Student: What is the target, and where is its site?

Tutor: It is the roadblock dynein light chain of Plasmodium falciparum. The site combines a largely hydrophobic helical face with a neighboring strand and loop.

Student: The target sequence is MWVIGILVVNSEGLIIKSTFDQQQSDLHASLLTQLSKKARDVIRELDPQNDINFLRLRSKKHEIMIAPDKDYTLIVVQDPYADKEKS

The starting minibinder, 94 residues long, is SNPLAEAIADLAIVAALVAGLLLPADADPDDPPTSSLDVDGNTITITANKSGDVILELKYKGKDYTLRFKVDEDKVEETREKLVKEIEEIIKNN

Predicted complex (target, then binder):
């Protein structure tokens, strides 16, 4: 597992910390906080006593992990094949 | 409309936008990016490519459903309305 980038966003969509340039930070924050919010809505509708802990988007070259918390959302972009010799 | 159906539709559309805008180099038509949730045995799996083609695989109350649609930027609200209606039918029949 090889980390490509890390982003921390608050509940209002403000970027608190980012390892991406500004343009990529804005794009990731906008789309991934929307994704996290909609995932939470689905979880809450299916089970109101539950909450999202973790969301994973997986692609051929990237894996995006989203860990929302009460006031912040942690976003980690990584290479899913690093443990397999990056093949 | 049904709040669950709206939430699932919204999730699927946002997942498609993520695939097209954040993962365009990874949006291989043969192996597109996938998002999934599991809540109490109900599962939602969204696979979307760069072109906005989406496969929504829903397991709801032990039954499997597959919905296929395309997200075009110009028609997002129309697509959302159709998708909500299809998901509402699934929920209604369970």
């Amino acid at each position: 597992m090889w980390v490509i980038g890390i982003l921390v966003v608050n509940s209002e969509g403000l970027i608190i910390k980012s390892t991406f340039d500004q343009q990529q930070s804005d794009l990731h924050a906008s789309l991934l906080t929307q994704l996290s919010k909609k995932a939470r809505d689905v979880i809450r509708e299916l089970d109101p006593q539950n909450d999202i802990n973790f969301l994973r988007l997986r692609s051929k070259k990237h894996e995006i992990m989203i860990a929302p918390d009460k006031d912040y959302t942690l976003i980690v972009v990584q290479d899913p094949y690093a443990d397999k010799e990056k093949s | 409309s049904n709040p669950l159906a709206e939430a699932i539709a919204d999730l699927a559309i946002v997942a498609a936008l993520v695939a097209g805008l954040l993962l365009p180099a990874d949006a291989d038509p043969d192996d597109p990016p996938t998002s999934s949730l599991d809540v109490d045995g109900n599962t939602i799996t969204i696979t979307a490519n760069k072109s906005g083609d989406v496969i929504l695989e829903l397991k709801y109350k032990g039954k499997d459903y597959t919905l296929r649609f395309k997200v075009d930027e110009d028609k997002v609200e129309e697509t959302r309305e159709k998708l909500v209606k299809e998901i509402e039918e699934i929920i209604k029949n369970n």

How do they meet?

Tutor: The binder's first helix lies along target L31, L35, V42 and L46, and its first strand pairs with the target backbone at R58. Every structure and outcome here is computed, not measured.

Student: Each variant builds on the best design so far, the parent sequence. What about D10E/L11I/A15K? Binder D10 forms a salt bridge with target K38, L11 touches target K38, A39 and V42, and A15 grazes target L35.

Tutor: It ranks far worse, with no reliable placement on the target. Lysine beside a leucine or the branching of isoleucine could be responsible, but the mutations are not separated.

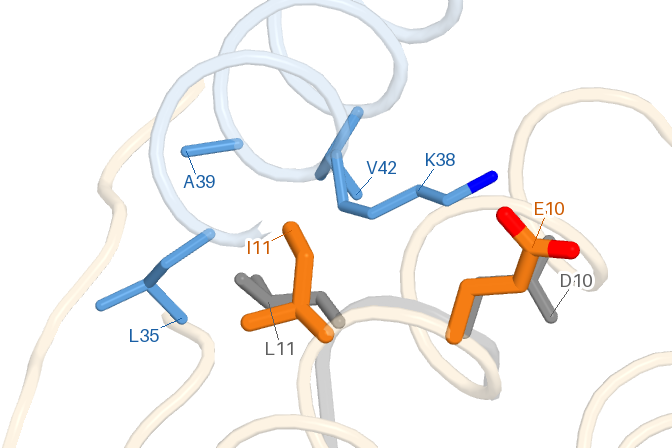
L11I and D10E laid onto the parent's pose near target L35, K38, A39 and V42, with old side chains gray, new ones orange and target residues blue. Dashes in these pictures mark polar contacts in a single prediction; the discussion ignores those that don't recur across predictions.

Student: And A7G/D28V/D31S? A7 rests against target D41 and V42, D28 forms a salt bridge with target K60, and D31 brushes that lysine.

Tutor: This is predicted to impair binding severely, and the pose becomes uncertain. Glycine may loosen the helix, while the loop loses negative charge near K60.

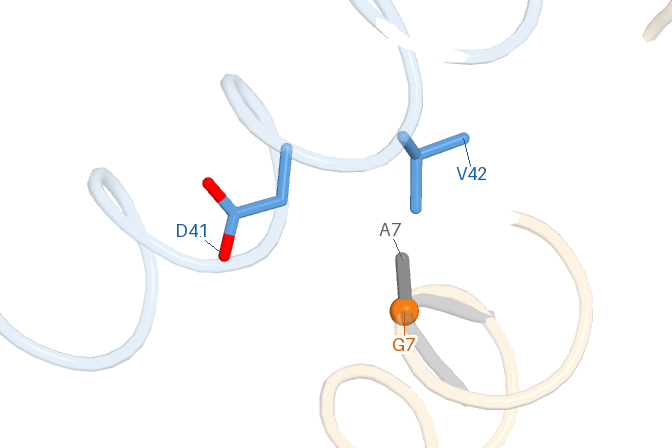
A7G laid onto the parent's pose beside target D41 and V42.

Student: What of A15L/G20R/P32Y? A15 just reaches target L35, while G20 and P32 have no steady target contact.

Tutor: It ranks better and becomes the parent sequence. L15 meets target L35 and L57, plausibly filling hydrophobic space that alanine leaves open. R20 makes no steady contact and Y32 only skims target R58 and S59, though neither can be ruled out as a contributor.

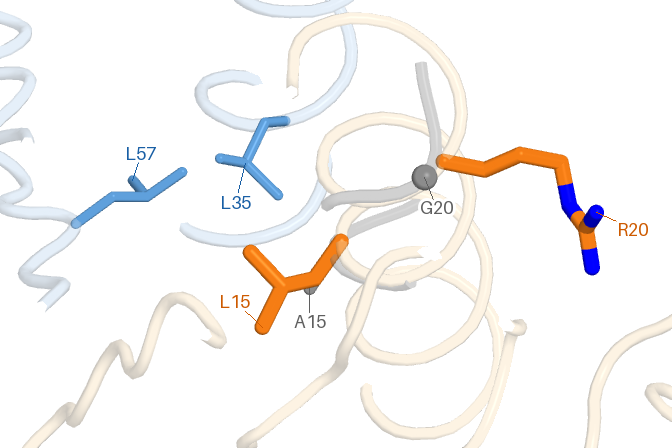
A15L and G20R, with target L35 and L57.

Student: In this parent, D31 hydrogen-bonds to target S59 and the K60 backbone. What does D31Y do?

Tutor: It is predicted to destabilize the complex greatly, leaving no dependable pose. A bulky ring probably cannot replace a small acidic group at this polar loop.

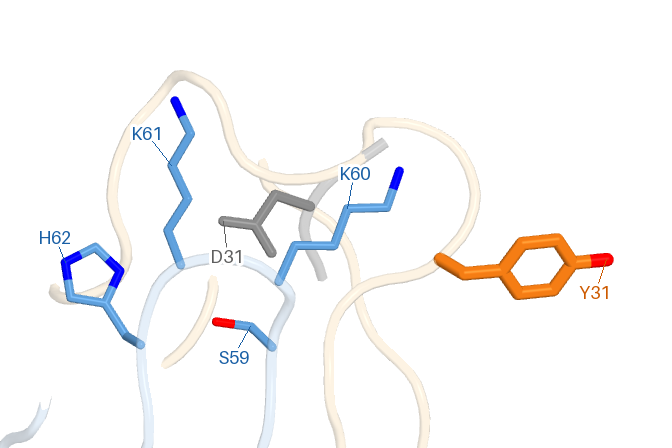
D31Y laid onto the parent's pose near target S59, K60, K61 and H62.

Student: Consider L4K/L21Q/V39A. L4 touches target E45 and L46, L21 touches target L27 and L31, and V39 touches target I43 and L46.

Tutor: Predicted binding diminishes sharply. K4 loses target L46, Q21 loses L27 and A39 loses I43. Thinner hydrophobic coverage at both ends of the site is the likely cause.

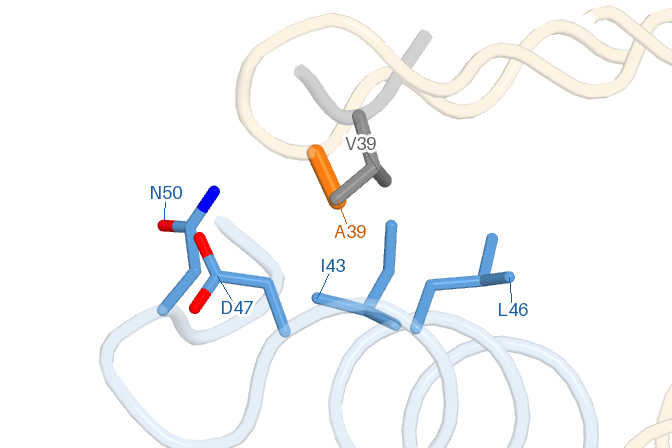
V39A, with target I43, L46, D47 and N50.

Student: How about L11K/V39R/D40K? L11 now touches target L35 as well as K38, A39 and V42. V39 covers target I43 and L46, and D40 sits near the like charge of target D47.

Tutor: The variant ranks far worse and has no trustworthy pose. Any attraction to D47 may be outweighed by putting charges on hydrophobic surface.

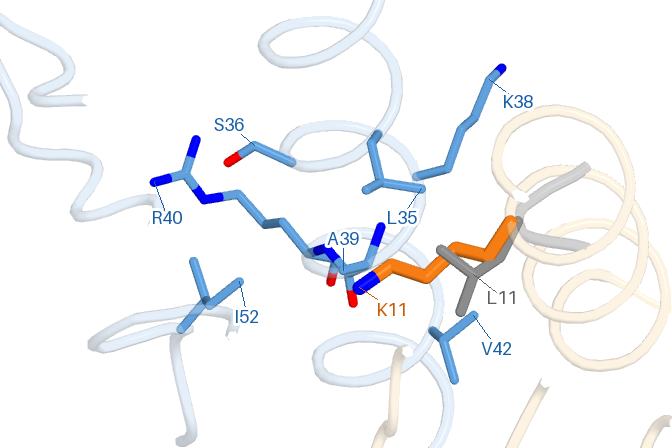
L11K laid onto the parent's pose near target L35, K38, A39 and V42.

Student: And A7H/L11W/L22I? A7 and L11 both meet target V42, and L22 touches target L27, H28, L31 and L32.

Tutor: These are predicted to be very harmful together, and the binder's position is unresolved. The rings may crowd the closely fitted helices.

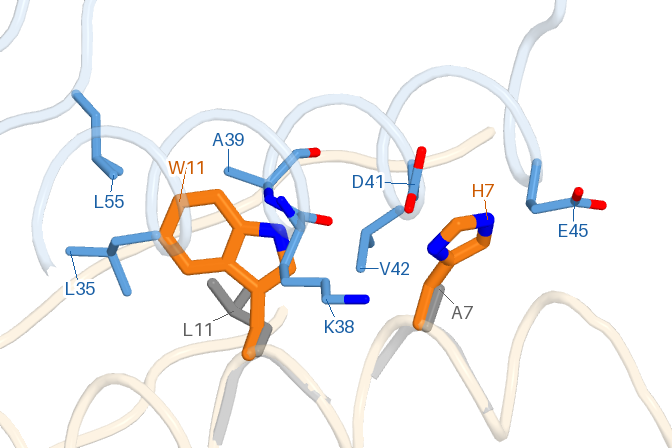
L11W and A7H laid onto the parent's pose near target L35, K38, A39, D41 and V42.

Student: What happens with D10G/V18A/V39L? D10 pairs with target K38, V18 touches target L32, and V39 lies on target I43 and L46.

Tutor: It ranks much worse, with no credible pose. Losing the salt bridge, shrinking V18 and reshaping V39 could each matter.

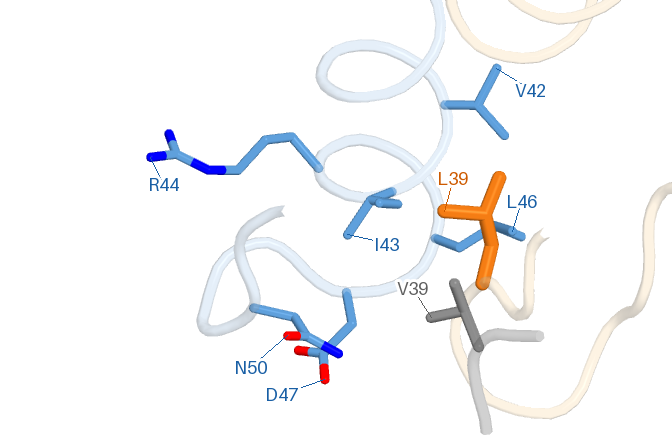
V39L laid onto the parent's pose near target V42, I43, L46 and D47.

Student: What about L11Q alone, where leucine lies among target L35, K38, A39 and V42?

Tutor: That is predicted to impair binding heavily, and no firm pose emerges. Glutamine is similar in size but polar, so the spot seems to need hydrophobicity. Variants carrying isoleucine or tryptophan here also fare poorly, so shape may count too.

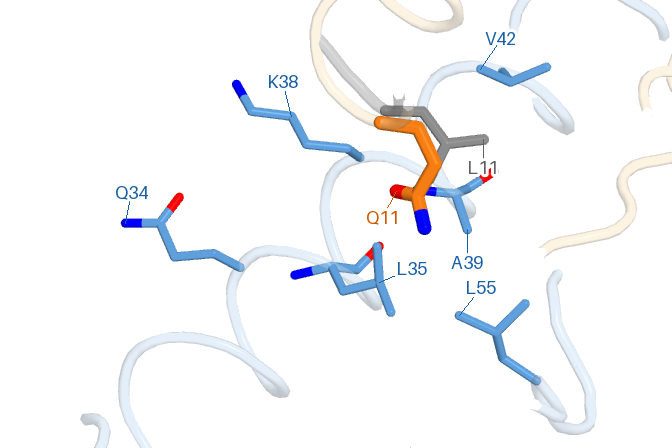
L11Q laid onto the parent's pose near target L35, K38, A39 and V42.

Student: And D10S/D31Y/D40T? These aspartates respectively pair with target K38, hydrogen-bond to target S59 and K60, and sit near target D47.

Tutor: The combination ranks far worse. S10 touches K38 without a salt bridge, Y31 has no steady target contact, and T40 rests against D47. Lost polar bonds probably outweigh any relief of repulsion, consistent with D31Y alone.

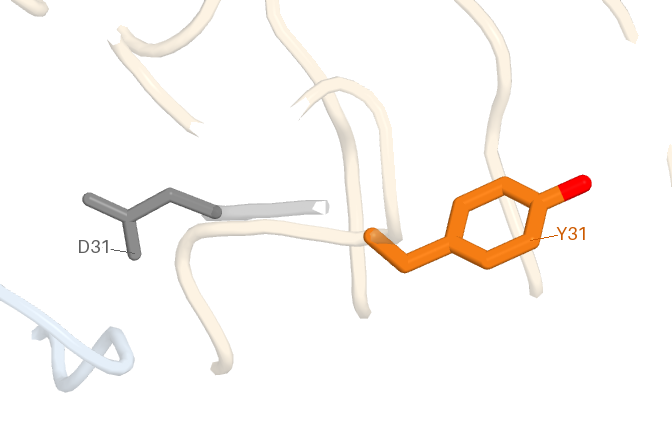
D31Y with the old binder laid onto the new pose, and no target residue close enough to draw.

Student: How does L4T/D10W/N42Y fare? L4 contacts target E45 and L46, D10 pairs with target K38, and N42 touches target L46.

Tutor: It is predicted to destabilize the complex severely, and its placement is unreliable. Removing the salt bridge or disturbing the fit around L46 might explain it.

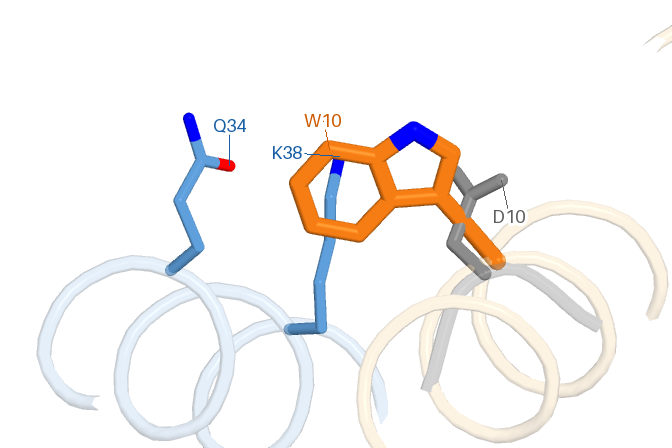
D10W laid onto the parent's pose beside target Q34 and K38.

Student: What about A7E, replacing the alanine against target D41 and V42?

Tutor: This mutation is predicted to be very harmful, with no convincing pose. Glutamate likely brings too much bulk, and a negative charge near target D41 and E45.

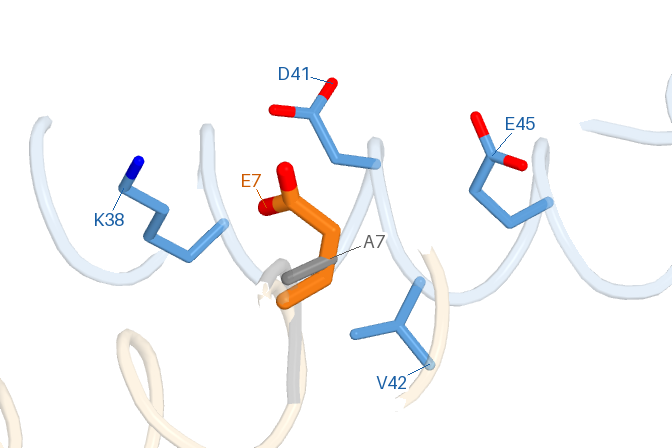
A7E, with target K38, D41, V42 and E45.

Student: L37, on the binder's first strand, touches target A39, V42 and I43. What does L37Y do?

Tutor: It ranks far worse. Tyrosine keeps A39 and reaches target L55 but loses V42 and I43. Binder S35 also loses its hydrogen bond to the target R56 backbone, suggesting that the ring displaces the strand.

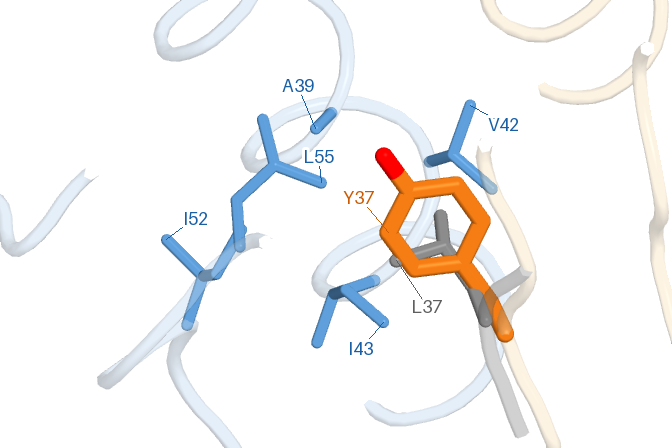
L37Y, with target A39, V42, I43, I52 and L55.

Student: And L15Q, where leucine spans target L35 and L57?

Tutor: It is predicted to diminish binding greatly. Glutamine keeps L57 but loses L35, and the bond from binder S35 to target R56 disappears. A polar amide apparently suits this hydrophobic gap poorly.

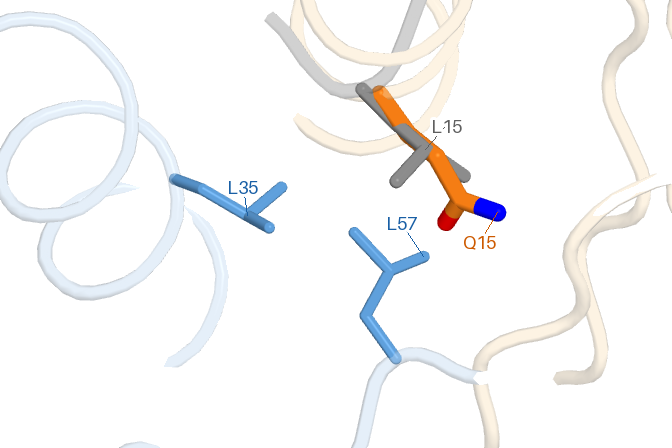
L15Q, with target L35 and L57.

Student: T34 makes a backbone hydrogen bond with target R58. What about T34H?

Tutor: It is predicted to be harmless, ranking about the same, and is not carried forward. Histidine keeps that bond, adds another to the R58 backbone and leans against the residue. Backbone pairing may be what counts, since the extra contacts bring no clear gain.

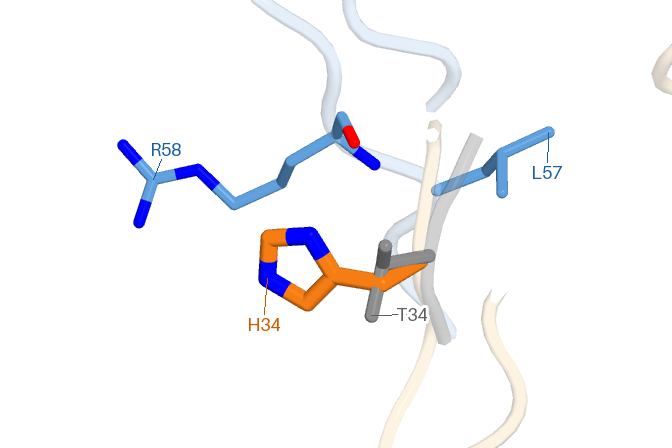
T34H, with target L57 and R58.

Student: Consider L15F/P33F/E81K. L15 touches target L35 and L57, P33 touches target S59, and E81 has no steady target contact.

Tutor: This is predicted to improve binding and becomes the parent sequence. F15 keeps both leucines, F33 adds target L57 and I64, and K81 still makes no steady contact. Fuller hydrophobic coverage is a plausible reason, but no single mutation can take the credit.

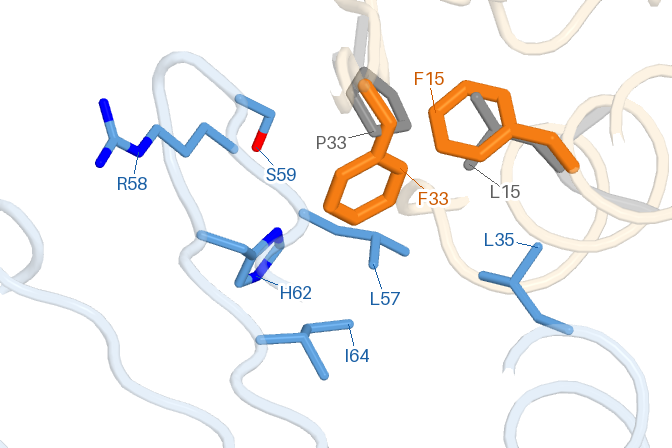
P33F and L15F, with target L35, L57, R58, S59, H62 and I64.

Student: What about L17Y? That leucine only grazes target L31.

Tutor: It ranks better and is kept. Tyrosine also only grazes L31, so its own contacts do not explain the gain. Elsewhere, small contacts shift, including binder L11 regaining the touch on target L35 that the parent sequence lacks.

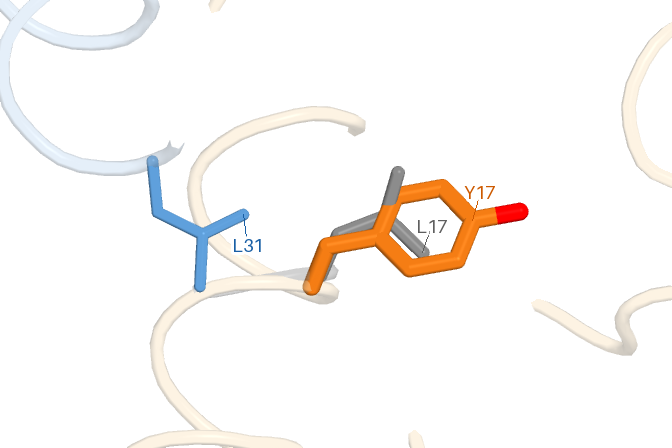
L17Y, with target L31.

Student: Which design is best overall?

Tutor: The one carrying A15F/L17Y/G20R/P32Y/P33F/E81K. It ranks far better than the start and has a confidently predicted interface.

Its sequence is SNPLAEAIADLAIVFAYVARLLLPADADPDDYFTSSLDVDGNTITITANKSGDVILELKYKGKDYTLRFKVDEDKVEETRKKLVKEIEEIIKNN

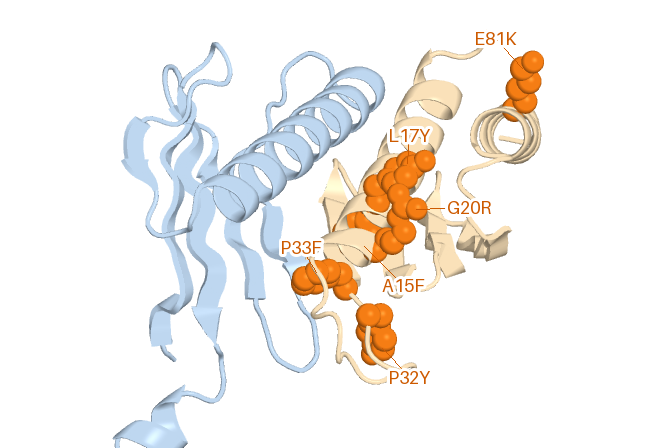
The whole final complex, with the target pale blue, the binder pale orange and side chains that differ from the start as orange spheres.

Student: So what does this target want from a binder?

Tutor: The predictions favor a closely fitted hydrophobic face. On the binder's helix, that means small A7 against target V42, leucine at 11, and leucine or phenylalanine at 15 between target L35 and L57. Binder L4, V18, L21 and L22 extend the face, though they change only alongside other mutations. Tyrosine is favored over leucine at 17, for unclear reasons.

On the binder's strand, they favor L37 and V39 over target I43, backbone pairing at 34, and probably F33 reaching target L57 and I64. At the edges, they favor keeping binder D31 by target K60, and probably D10 by target K38. They disfavor polar side chains at binder 11 and 15, glutamate at 7, and tyrosine at 31 or 37.